# Mutating a nanobody against a winged helix-turn-helix protein

The target is a winged helix-turn-helix domain-containing protein from a Rhodospirillaceae bacterium.

Target sequence: MKTSDTSTNRYKENPSQTTQILWYLKEGNTLNPLQALDMFGCFRLGARIWDIRDMGINVKTTLITTSTGKVVAEYQLQKSYIQTKMDFNN

Starting nanobody, numbered sequentially: QVQLQESGGGSVQAGGSLKLSCAASGRTSSILSMGWFRQAPGQDREFVATIFWNGGTIYADSVKGRFTISRDNAKNTGYLQMNSLKPEDTAVYYCAAKLRGGGGGIFDYDYWGQGTQVTVSS

Backbone model:
């Protein structure tokens, strides 16, 4: 039996870095530039966040200190984005 | 090389719970993420959930709020806690692992287990 399969439904395409990062953030995850490079091959996370903000999506930035002592931006979606799309009448 | 072995499958009535395990062995230090997929007879394999080395997770919409993916890095083992099970959750569940430096998107997994059957009766 072939155990490797890339032909799943919505995941069989090879989506852009911005699309993958947005999917990840929409799950409530946080992401910093070091993780973005490691996980998505994304060299310039700030530019991808700018693109996401340009789509009208609210992204919170928090400064964090890594284990090596460097201060980097950490990004996450605001809860209001998720609610606004689903809660028009309430 | 990475080998994956699923366990914890079985039969349960609707509303019940099961916890699947996926033990990884071999060159496990390169694992970027571990995921779960499922395949019902006559259907395409469907993404269920994935967890990354940093603890980040992604879930399919059909399982959000009911399933929880987790991992124990010391044991090189991933877990899928399945609550509030429905008959439509019936499938063979496959564990998968994605290595760092692989091509493709984040859902292109490099190694797969043999699968474990989950059956949910109404």
């Amino acid at each position: 039996m072939k155990t490797s399969d890339t032909s799943t439904n919505r995941y069989k395409e090879n989506p852009s870095q911005t699309t993958q990062i947005l999917w990840y953030l929409k799950e409530g995850n946080t992401l910093n530039p070091l993780q973005a490079l490691d996980m998505f091959g994304c060299f310039r996370l700030g530019a991808r966040i700018w693109d996401i903000r340009d789509m009208g999506i609210n992204v919170k930035t928090t400064l964090i200190t890594t284990s090596t002592g460097k201060v980097v931006a950490e990004y996450q979606l605001q809860k209001s984005y998720i609610q606004t799309k689903m809660d028009f009448n309430n | 090389q990475v080998q994956l072995q699923e366990s914890g499958g079985g039969s349960v009535q609707a509303g019940g719970s099961l916890k699947l395990s996926c033990a990884a062995s071999g060159r496990t230090s390169s694992i970027l993420s571990m995921g779960w997929f499922r395949q019902a007879p006559g259907q395409d394999r469907e993404f269920v959930a994935t967890i990354f080395w940093n603890g980040g997770t992604i879930y399919a919409d059909s399982v959000k709020g009911r399933f929880t993916i987790s991992r124990d890095n010391a044991k090189n083992t991933g877990y899928l806690q399945m609550n509030s099970l429905k008959p439509e959750d019936t499938a063979v569940y496959y564990c998968a692992a994605k290595l760092r430096g692989g091509g493709g998107g984040i859902f292109d997994y490099d190694y797969w287990g043999q699968g474990t059957q989950v059956t949910v009766s109404s």

Every structure here, and every gain, loss or lack of change in binding, is computed rather than measured.

## CDR2 beside target Tyr24

Ile58→Thr in the binder is expected to lower affinity for the target. Both side chains rest against target Tyr24 and Glu27, though the pose shifts and binder Phe37 reaches target Tyr11. Threonine brings a hydroxyl to a spot that probably prefers hydrocarbon. The starting sequence remains the working design.

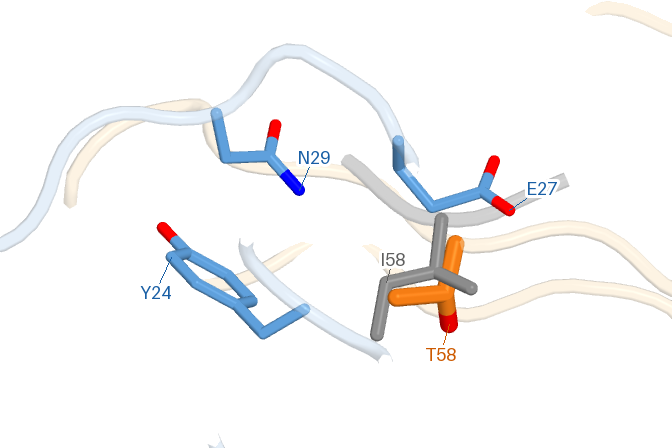
Ile58→Thr, with the old side chain in gray, the new one in orange, and target Tyr24, Glu27 and Asn29 in blue. Each close-up shows one of several predicted models, with close polar atoms joined by dashes; only those that persist from model to model count as bonds in the text.

The binder bearing Gly56→Asp is predicted to engage the target far less tightly than the working design does. Glycine only grazes target Tyr24 and Asn29, yet with aspartate the complex cannot be modelled reliably. The loop may lack room for a charged side chain, or need a backbone shape that glycine adopts more easily.

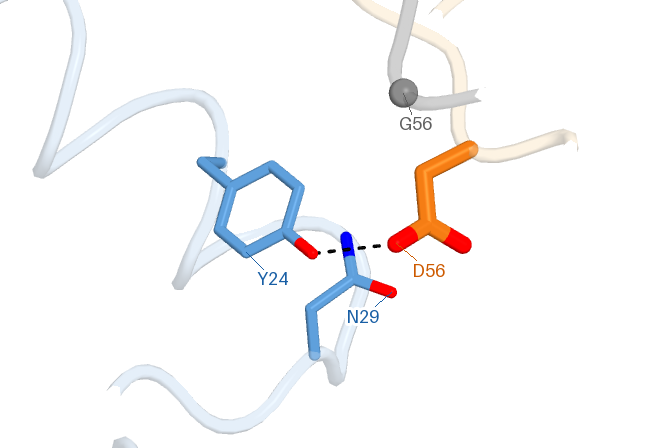
Gly56→Asp beside target Tyr24 and Asn29.

## CDR3 and the target surface around Pro15 and Met39

When Gly105→Asn is introduced, the modelled complex is tighter. The glycine backbone hydrogen-bonds to target Asn14. In a shifted pose, asparagine instead bonds to the backbone of target Glu13 and lies against Pro15, so the gain may come from combining a polar contact with some packing. Asn105 enters the working design.

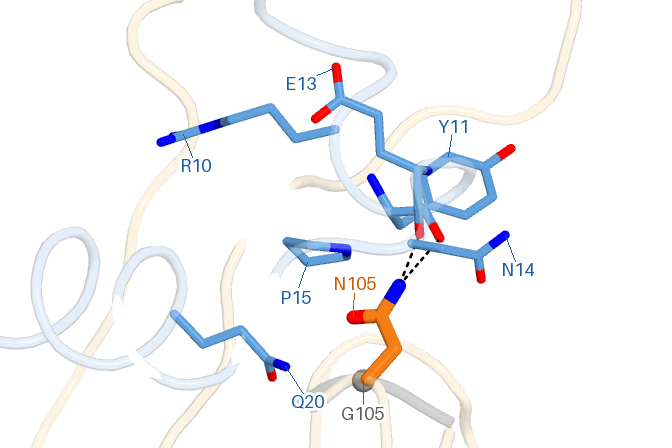
Gly105→Asn with target residues including Glu13, Asn14 and Pro15.

Versus the working design, the Lys98→Arg variant is predicted to be about as good a binder. Lysine has no lasting contact, whereas arginine hydrogen-bonds to the backbone of target Met39. Binder Asn54 also settles against Met39, but Asn105 leaves target Pro15, and these changes may cancel. The variant is not carried forward.

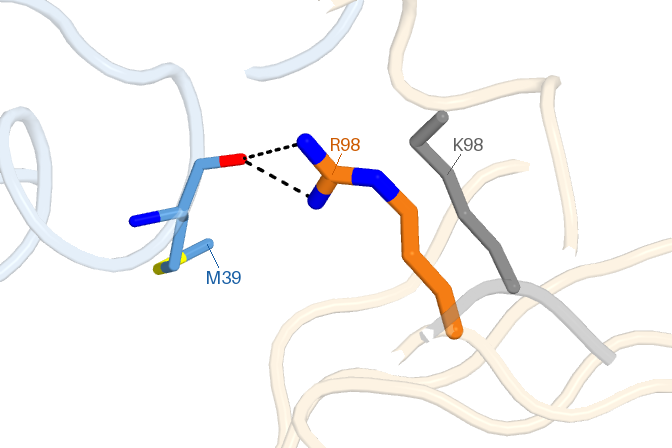
Lys98→Arg beside target Met39.

## Across the binding loops

When Phe52→Leu is introduced into the working design, predicted binding is greatly weakened. Either residue at this CDR2 position touches target Tyr24 and Met39, and binder Asn105 even adds a contact with target Gln20, so the contacts alone do not explain the loss. A broad, flat ring plausibly fits against tyrosine and methionine better than a branched chain does. Phe52 stays.

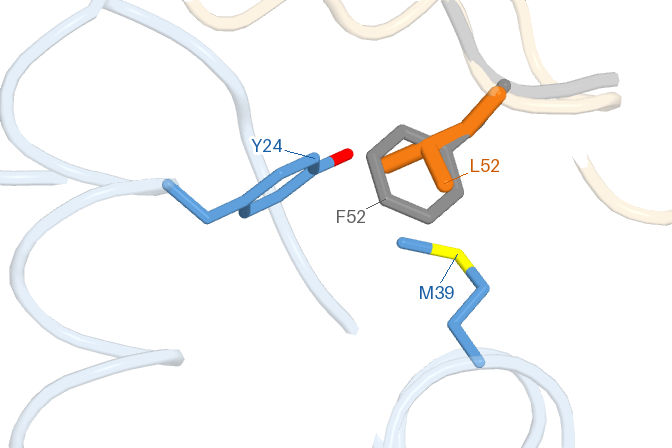
Phe52→Leu with target Tyr24 and Met39, the old binder overlaid on the new pose.

With Ser33→Leu/Ile58→Val/Asn105→Gly, computed binding comes out far weaker than for the working design. Position 33 in CDR1 has no stable partner either way, and Val58 keeps isoleucine's contacts with target Tyr24 and Glu27. Gly105 gives up target Glu13 and Pro15 and merely brushes Asn14 and Gln20.

As the pose shifts, binder Phe52 gains target Phe40, binder Ile106 trades packing against target Gln20 for Trp23, and binder Phe107 loses target Tyr11. This variant alone cannot assign blame to any one mutation, and it is set aside.

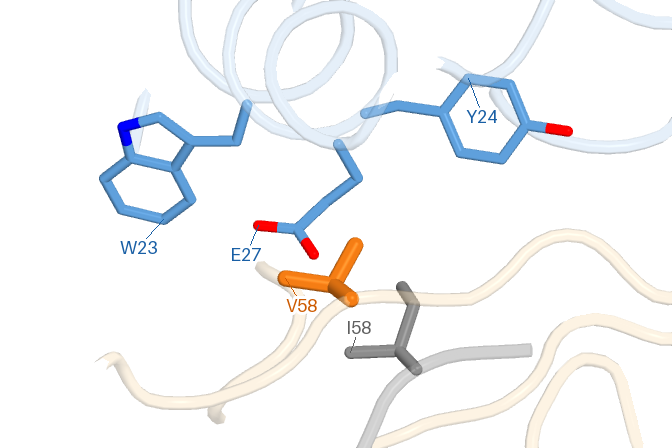
Ile58→Val with target Trp23, Tyr24 and Glu27.

Ile58→Val/Lys98→Arg/Asn105→Gly in the binder is expected to raise affinity for the target. The pose shifts, and Val58 reaches target Trp23 as well as Tyr24 and Glu27. Position 105 exchanges target Glu13 and Pro15 for a backbone-to-backbone hydrogen bond with Met39, while Arg98, like the lysine, has no persistent contact here. Binder Phe47 gains target Trp23, and binder Phe107 gains target Pro15 and Gln20. In return, binder Leu32 leaves target Met39, and binder Trp53 loses its hydrogen bond to target Asp38.

All three mutations enter the working design, and the credit belongs to the set. The previous variant also carries Val58 and Gly105, which shows how much an outcome can depend on the accompanying residues.

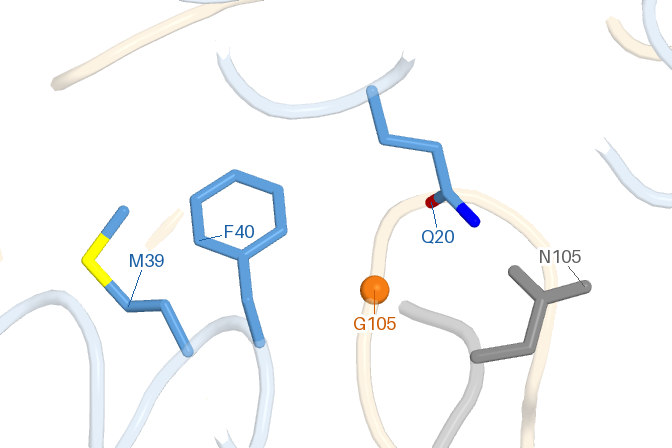
Asn105→Gly with target Gln20, Met39 and Phe40, the old binder overlaid on the new pose.

## The margins of CDR3 and CDR1

The binder bearing Tyr109→Gln is predicted to engage the target less tightly than the working design does. Tyrosine has no regular partner on the target, and glutamine only skims its Thr6 and Arg10. Binder Gly104 gains a backbone bond to target Gly41, but binder Trp53, Val58 and Gly105 lose their links to target Gln35, Glu27 and Met39, respectively. Tyr109 may help hold CDR3 in shape, and it is retained.

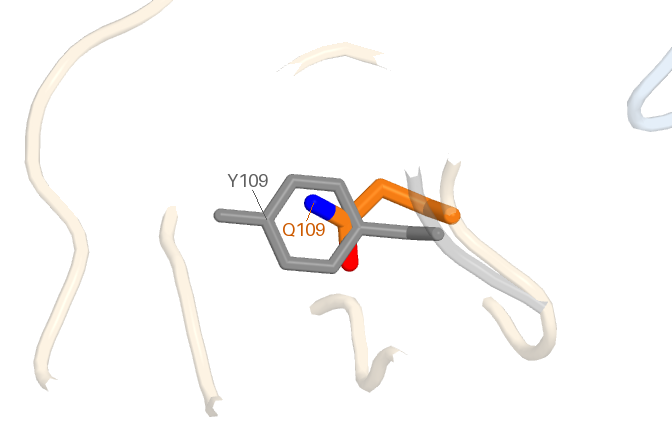
Tyr109→Gln, the old binder overlaid on the new pose, with no target residue near enough to draw.

When Ser33→Leu is introduced alone, the modelled complex is weaker. Neither residue holds a contact with the target. Binder Leu32 regains target Met39, and binder Trp53 recovers its bond to target Asp38 while leaving Gln35. Meanwhile, framework Phe47 parts from target Tyr11 and Trp23. The added bulk probably acts indirectly by displacing neighbours, and Ser33 stays.

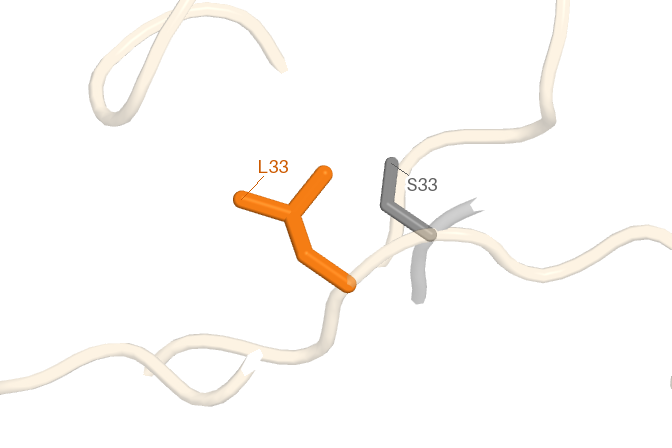
Ser33→Leu, with no target residue near enough to draw.

## Hydrophobic side chains around target Met39 and Phe40

Versus the working design, the Ile106→Val variant is predicted to be a much weaker binder. Isoleucine lies against target Gln20 and Phe40 and hydrogen-bonds to Gln20 through its backbone. Valine is just one carbon smaller, yet no dependable binding pose emerges. Isoleucine's full reach may be needed to seat CDR3, and it is kept.

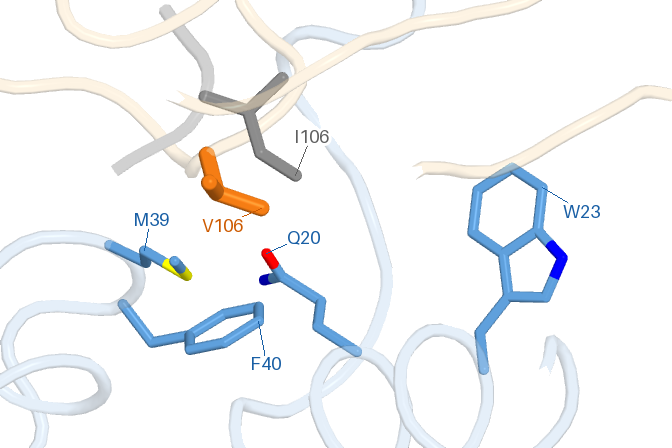
Ile106→Val with target Gln20, Trp23, Met39 and Phe40.

When Phe52→Leu is introduced into the current working design, predicted binding is again greatly weakened. Phenylalanine sits against target Tyr24 and Met39, while the leucine variant cannot be placed on the target with any certainty and is dropped. A large loss in two backgrounds suggests that the ring's size and shape matter beyond simple hydrophobicity.

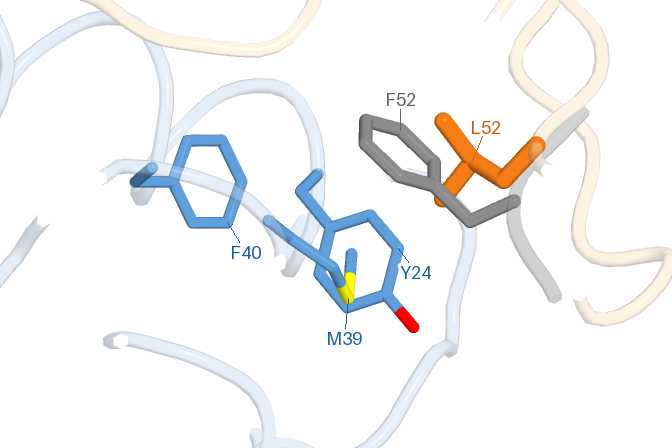
Phe52→Leu with target Tyr24, Met39 and Phe40.

With Trp53→Ser, computed binding comes out stronger than for the working design. Tryptophan leans on target Gln35 and Asp38, whereas serine makes no lasting contact. Binder Leu32 returns to target Met39, although binder Phe47 leaves target Trp23 and binder Gly105 loses its bond to Met39. The contacts do not clearly explain the gain, but a bulky ring may earn little against polar residues while crowding its neighbours. Ser53 joins the working design.

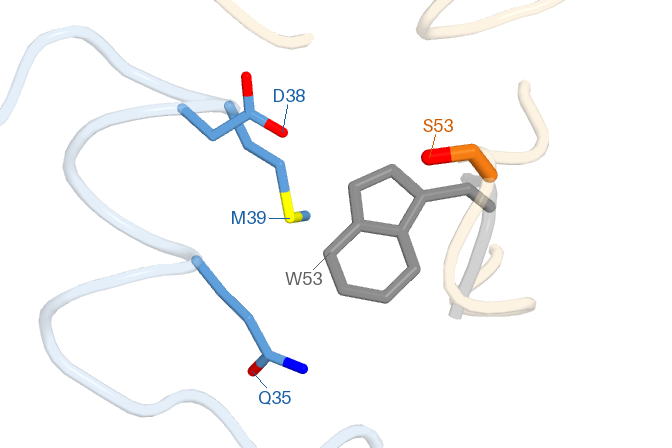
Trp53→Ser with target Gln35, Asp38 and Met39.

## Polar residues and glycines in CDR2 and CDR3

Asp108→Asn in the binder is expected to leave affinity essentially intact. Aspartate has no settled contact, and its neutral counterpart only grazes target Asn14. As the pose shifts, the hydrogen bond to the backbone of target Met39 passes from binder Arg98, which makes it in the working design, to Gly105. The exchange appears roughly even, and Asp108 stays.

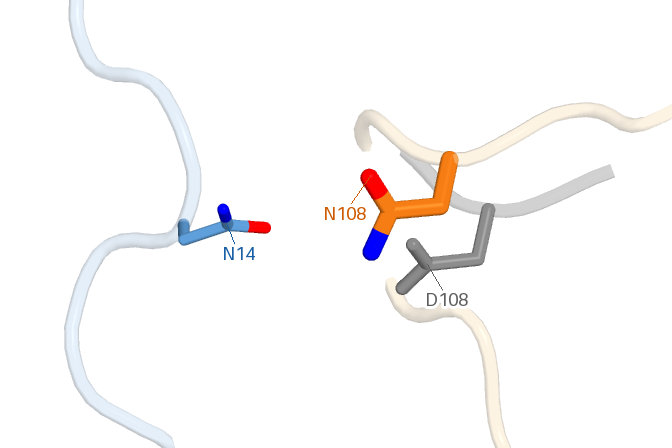
Asp108→Asn beside target Asn14.

The binder bearing Thr57→Asn/Arg98→Ala/Gly105→Thr is predicted to engage the target far less tightly than the working design does. Position 57 keeps its backbone bond to target Asn29, but alanine cannot replace arginine's bond to target Met39. Thr105 loses even glycine's light touch on target Gln20, Met39 and Phe40. With three mutations and a different pose, the cause cannot be isolated, and none is kept.

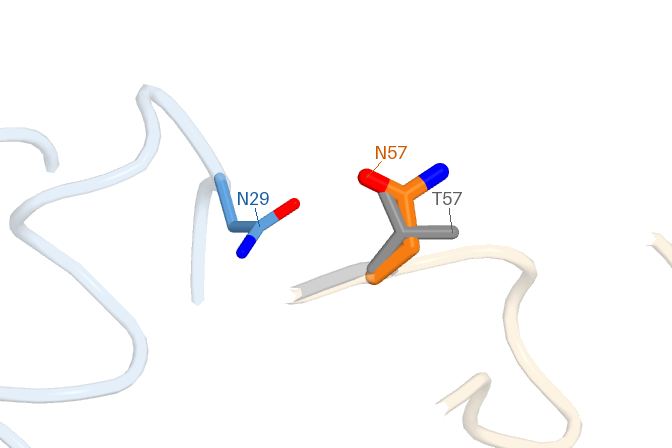
Thr57→Asn beside target Asn29, the old binder overlaid on the new pose.

When Tyr59→Gln is introduced, the modelled complex is about as tight as before. Tyrosine only brushes target Glu27, and glutamine is similarly marginal beside target Trp23 and Glu27. The pose shifts and binder Asn54 slips off target Met39 at no evident cost. The ring seems to contribute little, but the working design keeps it.

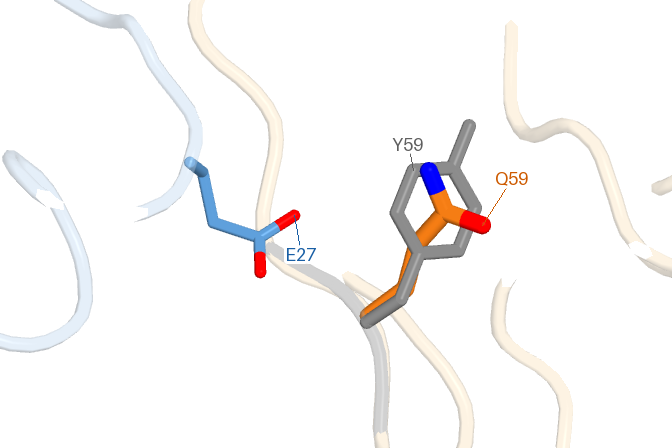
Tyr59→Gln beside target Glu27, the old binder overlaid on the new pose.

Versus the working design, the Thr57→Glu/Gly104→Leu/Gly105→His variant is expected to be a far weaker binder. Glu57 preserves the backbone bond to target Asn29. Where both glycines lightly touch target Met39 and Phe40, Leu104 skims target Gln20 and Phe40, and His105 hydrogen-bonds to Gln20. Binder Phe47 also regains target Trp23 in a shifted pose.

These contacts do not account for the loss. Replacing adjacent glycines may strain CDR3, or Glu57 may be repelled by target Glu27. The variant is set aside.

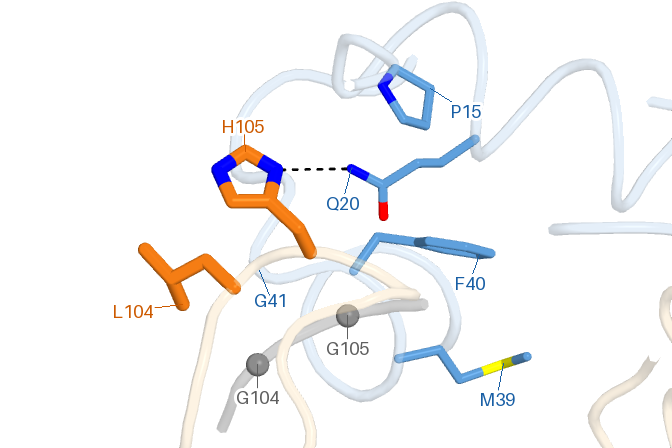
Gly104→Leu/Gly105→His with target Pro15, Gln20, Met39, Phe40 and Gly41.

## The interface as a whole

The best design carries Trp53→Ser/Ile58→Val/Lys98→Arg, with position 105 back at its original glycine. It is predicted to bind far better than the starting nanobody, and its interface is modelled with confidence.

Final sequence: QVQLQESGGGSVQAGGSLKLSCAASGRTSSILSMGWFRQAPGQDREFVATIFSNGGTVYADSVKGRFTISRDNAKNTGYLQMNSLKPEDTAVYYCAARLRGGGGGIFDYDYWGQGTQVTVSS

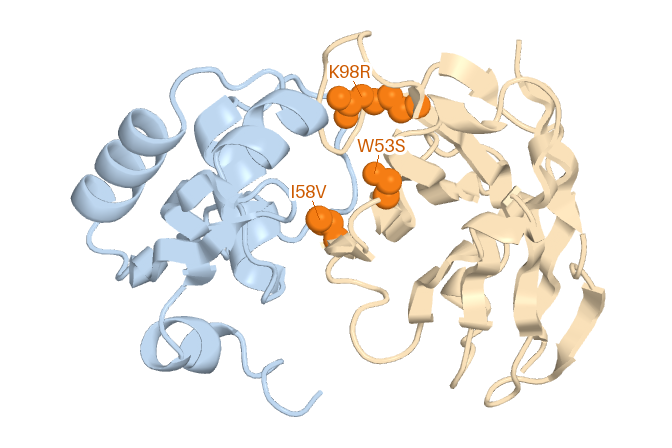
The final complex, with the target in pale blue, the binder in pale orange and the side chains that differ from the start as orange spheres.

The predictions favor a binder with closely fitted hydrophobic side chains at three positions: an aromatic ring at 52 against target Tyr24 and Met39, isoleucine at 106 against target Gln20 and Phe40, and a nonpolar branched residue at 58 against target Tyr24 and Glu27. Binder Phe107 extends this packing over target Pro15, Gln20 and Trp23, as does binder Leu32 over target Asp38 and Met39.

Polar contacts complete the modelled interface. Binder Asp44, Lys64 and Arg100 form salt bridges with target Lys12, Glu27 and Asp38, respectively, and binder Asn54 hydrogen-bonds to target Tyr24, though none of these is tested by mutation. The backbone of binder Thr57 bonds to target Asn29. Binder Arg98 bonds to the backbone of target Met39, although arginine is neutral as a lone mutation.

The predictions also favor small residues at binder positions 33, 53 and 56, and tyrosine over glutamine at 109. Position 105 takes glycine or asparagine depending on context, while Gln59 and Asn108 are tolerated. They argue against shrinking Phe52 or Ile106, making position 58 polar, placing aspartate at 56 and, less certainly, adding bulk at 104 and 105 together.